Sequence changes in a nanobody designed against a bacterial ABC transporter ATP-binding protein

The target was the ATP-binding protein of a bacterial ABC transporter.

Target sequence: MKIGETPVEPAVVVDDLVVTRGKGKARKEILHGISCELPTGSITGLLGSSGCGKTTLIRTVVGAQRITSGSVRVLGEPAGTPRLRRLVSYTSQNLSIYPDISVADNVTYFARLAGAGSSSVAEAIETVGLDEQRNQLVSTLSGGQASRTSLACALVGKPQLLVLDEPTVGLDPLTRESLWTTFRNLANRGVTLLVSSHVMDEARHCDSVLLMRDGEFLAHEPIAHLQERTRTTNAEDAFLALVKQQDHEEANR

Starting nanobody, numbered sequentially rather than by an antibody scheme: QVQLQQSGGGLVQAGGSLRLSCAASGRTRSNGEIGWFRQAPGKEREFVGGIYWRFGDATYADSVRGRFTISRDDAKATVYLQMNSLKPEDTAVYYCATTRIDASFRLSPYSLIWGQGTQVTVSS

The predicted pose of the binder on its target:
Amino acid sequence: MKIGETPVEPAVVVDDLVVTRGKGKARKEILHGISCELPTGSITGLLGSSGCGKTTLIRTVVGAQRITSGSVRVLGEPAGTPRLRRLVSYTSQNLSIYPDISVADNVTYFARLAGAGSSSVAEAIETVGLDEQRNQLVSTLSGGQASRTSLACALVGKPQLLVLDEPTVGLDPLTRESLWTTFRNLANRGVTLLVSSHVMDEARHCDSVLLMRDGEFLAHEPIAHLQERTRTTNAEDAFLALVKQQDHEEANR
Amino acid sequence: QVQLQQSGGGLVQAGGSLRLSCAASGRTRSNGEIGWFRQAPGKEREFVGGIYWRFGDATYADSVRGRFTISRDDAKATVYLQMNSLKPEDTAVYYCATTRIDASFRLSPYSLIWGQGTQVTVSS
């Protein structure tokens, strides 16, 4: 561990972030003063159950969520700054691609929105492994191939931060593994990835896991380190151990 | 802003024991890592062991595993390093440190808050 050297700037810095929803007396605090940093060129797995605050955090990072207090900085700028539109790419669970045109046509459309040329289109398609399907209509693709088309569309502008919301849901095991290989290759090329999932086993693909529950972070660390300090052998048991420890701490207050 | 105040240390003969303390003031509600580093003369500062403020067991460098124990007292916002079976090669300035955020030392090595350091000298 290198200590005291000039740091590499993190891609995302979240500092004491509070987000509330609603108005007046019905306001509810969703994020409870959370802090984290996402290292540049890393894959961070955002893990937690449905309703724990993952989507709200993602929305703050991409600039689509008003914050109550604290700060979110992305690539050195406040989240939502117009310059970030070309540097941050976001895919939601719902695919936003056109089924009635080809893979290549979809990627070309998004390339034009991003100011990218034909070489970027070819590169994005190759990156996601769809060279053989490039002229095929999206409506004729498997679910996995459609997901890869959406990923290619997100990549074609060459983002520095890629935020993926449940990108592997509904995919067969071989397709899921292939997609994670693609994510790793992007990270090795310097892209920073934030990947949400409710499937704890996907932690093994990530450089670190950011475990979230009820608007708080339980942990942010490599899965092997978490397993060591919870004395567990898989990610699900590690998460449950932390939940039990949190519940005991709160009960004893 | 979190501040760390160290106490303990000193001179001890090989085989002896010492306990170091690290008290935090101004601590936020974050659940980051707090722990210990050491630096011998002419050497790089190295990790000794760490624990999260709220959850989980401590982890240790291989060189001290089984001899050093980290514990915490949440009510006093204090972390302890119990050093047993001390060896001359344990001689160093010991620093406590904590992450500024809800993360381990491995993820935020440049954002650490440091205590002032305390000398431990183990005579042969």
């Amino acid at each position: 561990m290198k200590i005291g050297e000039t740091p590499v700037e993190p891609a995302v810095v979240v500092d004491d972030l509070v987000v509330t929803r609603g108005k007046g007396k019905a306001r509810k605090e969703i994020l409870h003063g959370i802090s984290c940093e996402l290292p540049t060129g890393s894959i961070t797995g955002l893990l937690g159950s449905s309703g724990c605050g993952k989507t709200t955090l993602i929305r703050t990072v991409v600039g689509a969520q008003r914050i109550t207090s604290g700060s979110v900085r992305v690539l050195g700028e406040p989240a939502g700054t117009p310059r970030l539109r070309r540097l941050v790419s976001y895919t939601s669970q719902n695919l936003s691609i056109y089924p009635d045109i080809s893979v290549a046509d979809n990627v070309t459309y998004f390339a034009r929105l991003a100011g990218a040329g034909s070489s970027s289109v070819a590169e994005a398609i190759e990156t996601v492994g769809l060279d053989e399907q490039r002229n095929q209509l999206v409506s004729t693709l498997s679910g996995g191939q459609a997901s890869r088309t959406s990923l290619a569309c997100a990549l074609v502008g060459k983002p520095q931060l890629l935020v993926l919301d449940e990108p592997t849901v509904g995919l067969d095991p071989l397709t899921r593994e292939s997609l994670w290989t693609t994510f790793r290759n992007l990270a090795n090329r310097g892209v920073t990835l934030l990947v949400s999932s409710h499937v704890m086993d996907e932690a093994r693909h990530c450089d670190s896991v950011l475990l979230m529950r009820d608007g708080e972070f339980l942990a942010h660390e490599p899965i092997a380190h978490l397993q060591e300090r919870t004395r567990t052998t898989n990610a699900e048991d590690a998460f449950l151990a932390l939940v039990k420890q949190q519940d005991h701490e709160e009960a004893n207050r | 802003q979190v501040q760390l105040q160290q106490s303990g240390g000193g001179l001890v003969q090989a085989g002896g024991s010492l306990r170091l303390s690290c008290a935090a003031s101004g601590r936020t509600r974050s659940n980051g890592e707090i722990g210990w580093f050491r630096q011998a003369p002419g050497k790089e500062r190295e990790f000794v062991g760490g624990i999260y403020w709220r959850f989980g067991d401590a982890t240790y460098a291989d060189s001290v595993r089984g001899r050093f124990t980290i514990s915490r007292d949440d009510a006093k916002a204090t972390v302890y390093l119990q050093m047993n079976s001390l060896k001359p090669e344990d001689t160093a300035v010991y620093y406590c440190a904590t992450t500024r955020i809800d993360a381990s030392f491995r993820l935020s090595p440049y954002s650490l808050i440091w205590g002032q350091g305390t000398q431990v000298t183990v005579s042969s």

All structures and outcomes described here were computed predictions, and none was measured experimentally.

With valine in place of Leu107 in CDR3, the binder was predicted to engage the target far more strongly. Leucine had rested against target Ser208, His220 and Glu221. Valine kept to His220 and Glu221, and the neighbouring binder residue Ser108 gained a hydrogen bond to target Glu37. The shorter, β-branched side chain may have let the loop settle more comfortably against these strands. This candidate became the parent sequence.

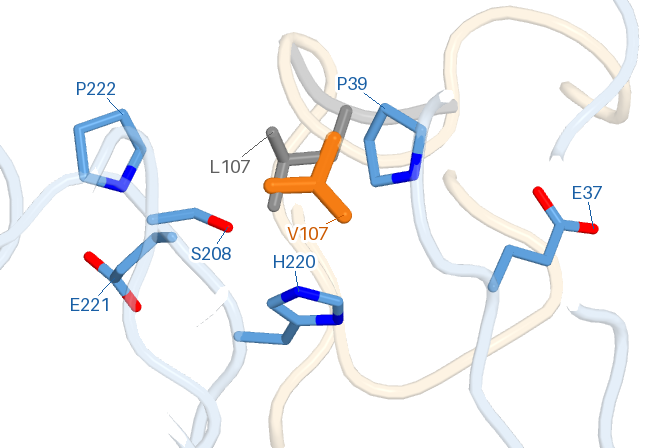
Valine (orange) in place of binder Leu107 (gray), with target residues including Glu37, Ser208, His220 and Glu221 in blue. Dashes in these pictures mark polar contacts in a single prediction; the text goes by what most predictions agree on, which may be fewer bonds.

Histidine in place of Tyr52 in CDR2, together with glycine in place of Ala103 in CDR3, seemed to help predicted binding. Tyrosine had hydrogen-bonded to target Glu221 and His225 and lain against Arg229, whereas histidine only grazed Leu218 and Arg229. Glycine gave up most of alanine's contact with target His220. Elsewhere, binder Arg29 gained a hydrogen bond to the backbone of target Gly33 and binder Arg54 a salt bridge to target Glu216, while binder Asn31 and Phe55 lost hydrogen bonds to target Leu218 and Arg229, respectively. The smaller residues perhaps allowed the loops to rearrange, but neither could be credited alone. Both were carried forward.

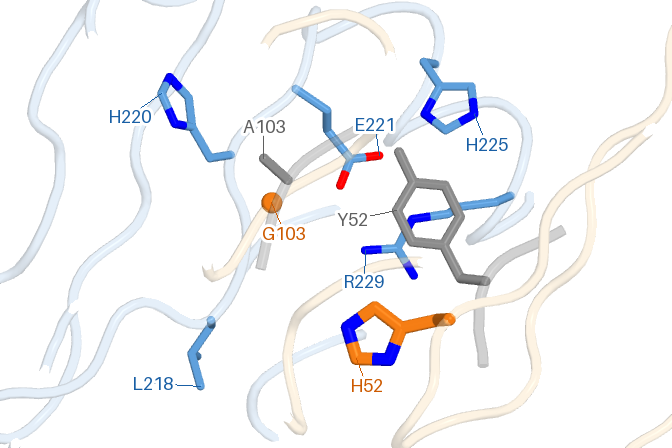
Histidine in place of binder Tyr52 and glycine in place of Ala103, with target Leu218, His220, Glu221, His225 and Arg229.

Carrying glutamate in place of binder Asn31 in CDR1, the modelled complex appeared far less stable than that of the parent sequence. Asparagine had hydrogen-bonded to the backbone of target Phe217. The candidate could not be placed reliably on the target, so its contacts were unknown. A carboxylate, which lacks the amide's hydrogen-bond donor, may have been unsuitable near target Glu216. The change was dropped.

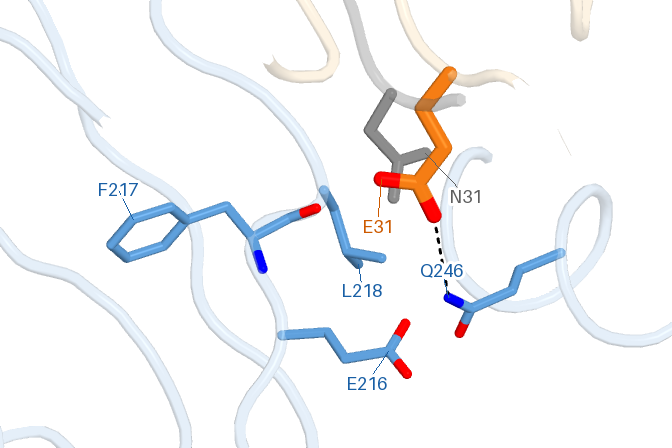
Glutamate in place of binder Asn31, with target Glu216, Phe217, Leu218 and Gln246.

Tyrosine in place of Arg29 in CDR1, combined with aspartate in place of Gly103, sent predicted affinity sharply down. Arginine had formed a salt bridge with target Asp16 and hydrogen bonds to Ser35 and the Gly33 backbone, while glycine had only brushed target His220. No dependable binding arrangement emerged. Removing a positive charge and adding a negative one plausibly suited this acidic surface poorly, although the two effects could not be separated. Neither change was kept.

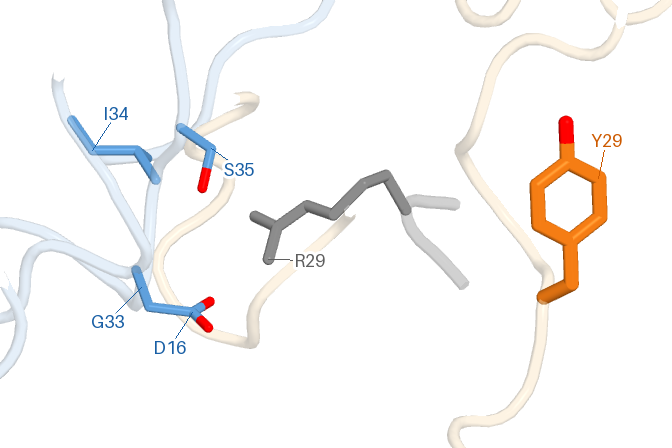
Tyrosine in place of binder Arg29, overlaid on the parent pose, with target Asp16, Gly33, Ile34 and Ser35.

When the binder took on isoleucine in place of Phe55 in CDR2 and arginine in place of Ser104 in CDR3, its engagement was predicted to be greatly impaired. Isoleucine retained phenylalanine's contact with target Gln245 but not with Gln246. Arginine preserved serine's main-chain hydrogen bond with target His220 and its contact with Glu221, but brought a positive charge close to target Arg229. Binder Arg54 also lost its salt bridges to target Glu249 and Glu250. Repulsion and reduced packing could each have contributed, and the parent sequence was retained.

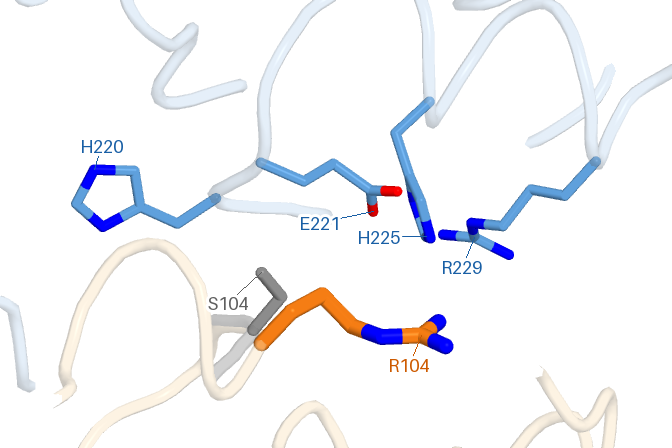
Arginine in place of binder Ser104, with target His220, Glu221, His225 and Arg229.

Glycine in place of Ser104, tested alone, seemed to hurt predicted binding severely. The candidate's position on the target was too uncertain to show what became of serine's contacts with target His220 and Glu221. Glycine can make the same main-chain hydrogen bond, but its flexibility, next to binder Gly103, may have left CDR3 too loose to hold that pairing. Serine was kept.

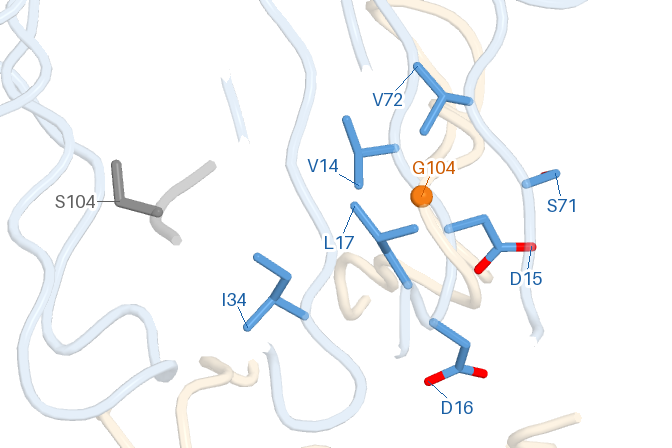
Glycine in place of binder Ser104, overlaid on the parent pose, with target residues including Asp15, Asp16, Ile34 and Ser71.

With arginine in place of binder Ser30 in CDR1, the computed complex appeared more stable than that of the parent sequence. Serine had made no lasting contact, whereas arginine reached a target helix and formed a salt bridge with Glu249. That attraction apparently outweighed the nearby positive charge of target Arg253. Binder Tyr110 also exchanged contact with target Pro10 for contact with Glu5. This candidate became the parent sequence.

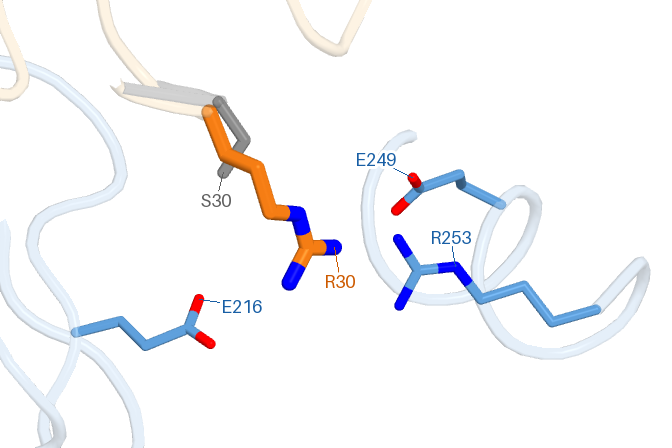
Arginine in place of binder Ser30, with target Glu216, Glu249 and Arg253.

Isoleucine in place of Val107 and arginine in place of Ser111, both in CDR3, left predicted affinity roughly level. Isoleucine touched target Pro39, His220 and Glu221, just as valine did in the parent sequence. Arginine replaced serine's hydrogen bond to target Glu37 with a salt bridge and also lay against Pro10. These added contacts brought no evident net benefit to the pair, and neither change was adopted.

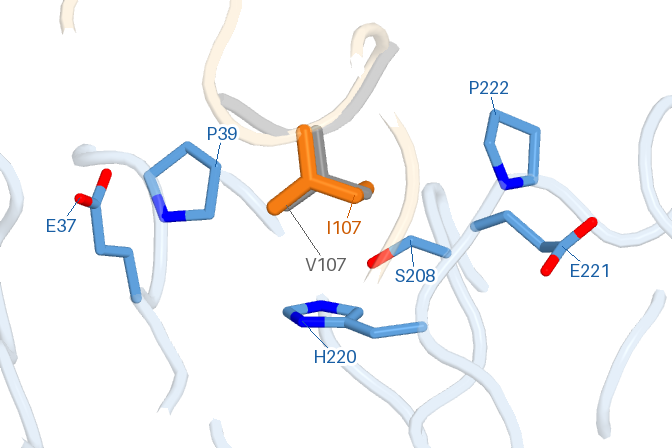
Isoleucine in place of binder Val107, with target residues including Pro39, Ser208, His220 and Glu221.

Given asparagine in place of Phe55 and histidine in place of Ser104, the binder was expected to engage the target far more weakly. Asparagine hydrogen-bonded to target Gln245 but did not reach Gln246. Histidine kept serine's contacts and added a hydrogen bond to target His225. However, binder Thr59 lost its own bond to that histidine, binder Asp57 its bond to target Gln245, and binder Arg65 its salt bridge to target Glu228. The new polar groups may have displaced existing partners rather than adding to them. Both changes were discarded.

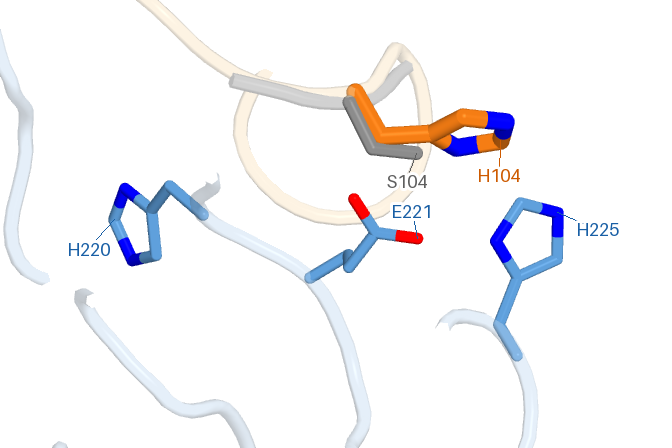
Histidine in place of binder Ser104, with target His220, Glu221 and His225.

Histidine in place of Gly103 seemed to hurt modelled binding. It lay against target His220, which glycine had scarcely reached, and binder framework residues Arg45 and Phe47 gained main-chain hydrogen bonds to target Ile3 and Met1. Against these and other gains, binder Arg27, Arg29 and Arg54 lost their respective links to target Asp16, Gly33 and Glu216. A preference for little bulk at position 103 would fit this result and the earlier paired changes there. Glycine remained.

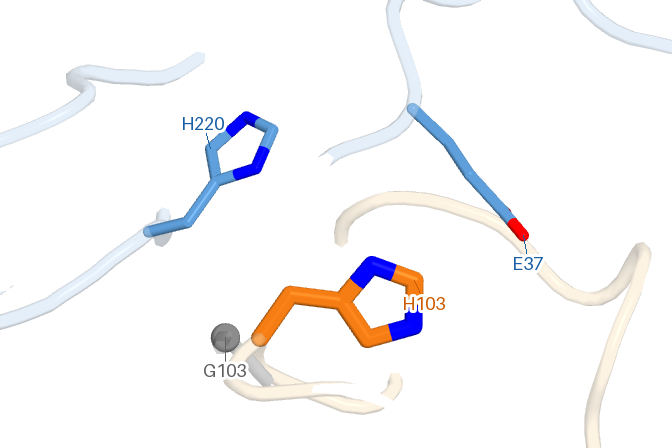
Histidine in place of binder Gly103, with target Glu37 and His220.

Carrying methionine in place of binder Asp102 in CDR3, the predicted complex appeared much less stable than that of the parent sequence. Aspartate had hydrogen-bonded to the backbone of target Ser35 through both its main chain and its side chain, and had touched Phe217. Methionine spread across target Ser35, Phe217, Ala219 and His220 without those bonds, and binder Arg54 lost its salt bridge to target Glu250. Broader packing apparently could not replace a polar attachment to the strand, and the change was not kept.

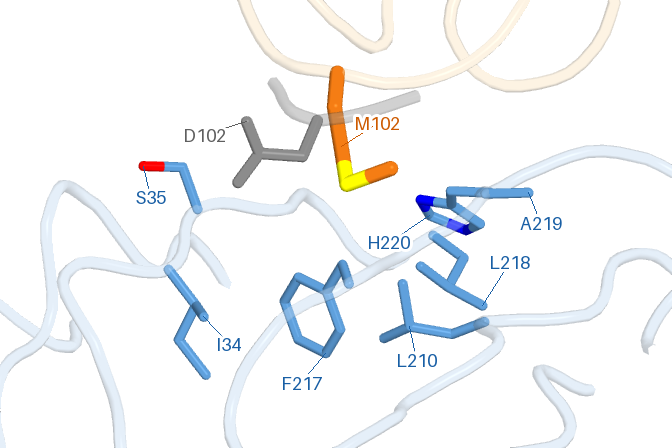
Methionine in place of binder Asp102, with target residues including Ser35, Phe217, Ala219 and His220.

Valine in place of Arg100 in CDR3 brought a large fall in predicted affinity. Arginine had only skimmed target Ser35 and valine made no consistent contact, so direct interactions did not explain the result. The binder shifted on the target, separating its Arg27 from target Asp16 and its Phe47 from target Met1. Arg100 may therefore have supported the shape of the loop, and it was retained.

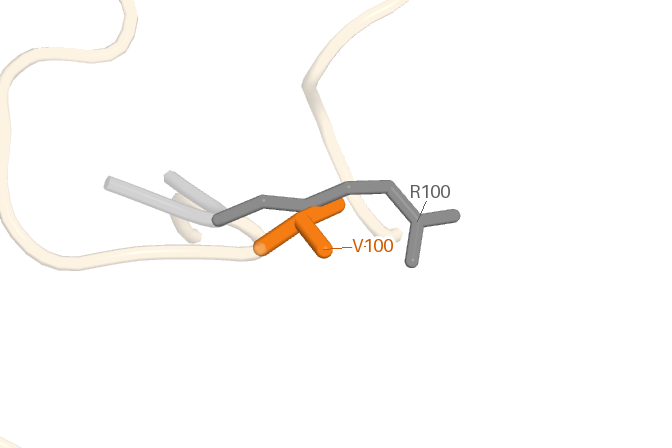
Valine in place of binder Arg100, with the parent binder overlaid on the candidate's pose and no target residue near enough to be drawn.

When the binder took on histidine in place of Asp102, its predicted engagement was strongly impaired. Histidine still hydrogen-bonded to the backbone of target Ser35, but the main-chain pairing and the contact with Phe217 were gone. As with methionine, binder Arg29 lost its bond to target Gly33 and gained a salt bridge with Asp15. Together, these candidates suggested that the compact aspartate helped align the loop with the target strand. The parent sequence was unchanged.

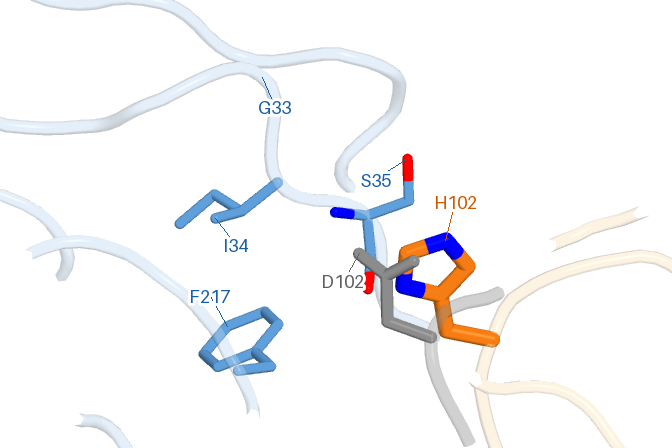
Histidine in place of binder Asp102, with target Gly33, Ile34, Ser35 and Phe217.

Glutamine in place of Arg106, paired with leucine in place of Val107 in CDR3, seemed to weaken predicted binding. Glutamine stayed against target Pro222 and His225 but lacked arginine's hydrogen bond to His225 and its contact with Met1. Binder Phe47 and Phe105 also parted from target Met1. Leucine touched target Ser208 instead of Pro39. The result agreed with the earlier preference for valine over leucine, although either change could have been responsible. Neither was carried forward.

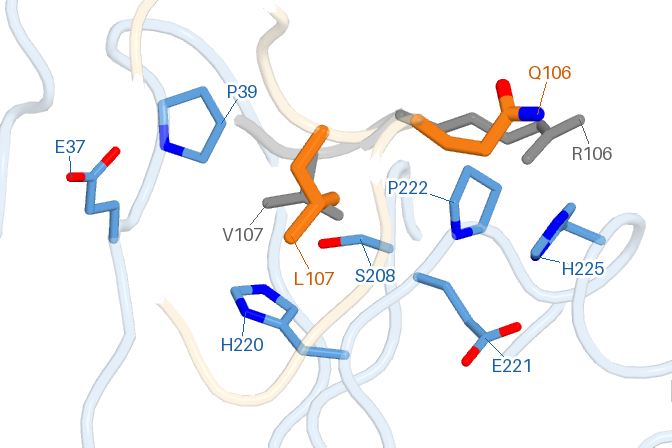
Glutamine in place of binder Arg106 and leucine in place of Val107, with target residues including Pro39, Ser208, His220, Pro222 and His225.

The best design overall carried arginine in place of Ser30, histidine in place of Tyr52, glycine in place of Ala103 and valine in place of Leu107. It was predicted to bind far better than the starting nanobody, and its interface was modelled with confidence.

Final sequence: QVQLQQSGGGLVQAGGSLRLSCAASGRTRRNGEIGWFRQAPGKEREFVGGIHWRFGDATYADSVRGRFTISRDDAKATVYLQMNSLKPEDTAVYYCATTRIDGSFRVSPYSLIWGQGTQVTVSS

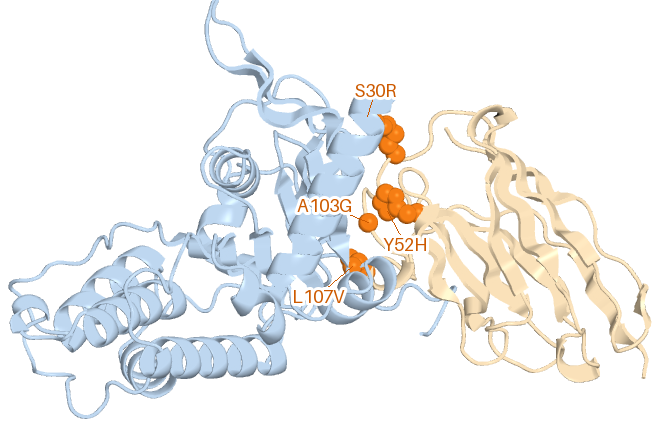
The whole final complex, with the target in pale blue, the binder in pale orange and the side chains that differ from the start as orange spheres.

The predictions favoured a CDR3 that paired its backbone with the target strands at Ser35 and His220. In the binder, this meant aspartate at 102 and serine at 104, with glycine between them and arginine retained at 100. Position 107 suited a β-branched hydrophobic residue, with valine best supported and isoleucine apparently tolerated. Around this core, binder arginines at 27, 29, 30 and 54 met the acidic target residues Asp16, Glu216, Glu249 and Glu250, although only the benefit of Arg30 was isolated. Binder Asn31 supplied a neutral amide to the target backbone, and aromatic framework residues, which were never varied, covered target Met1 and Ile3. Support for binder His52, Phe55 and Arg106 came only from paired changes. The predictions disfavoured glutamate at 31, valine at 100, bulkier residues at 102 and 103, glycine at 104 and leucine at 107, and more generally any new contact gained at the cost of the established polar network.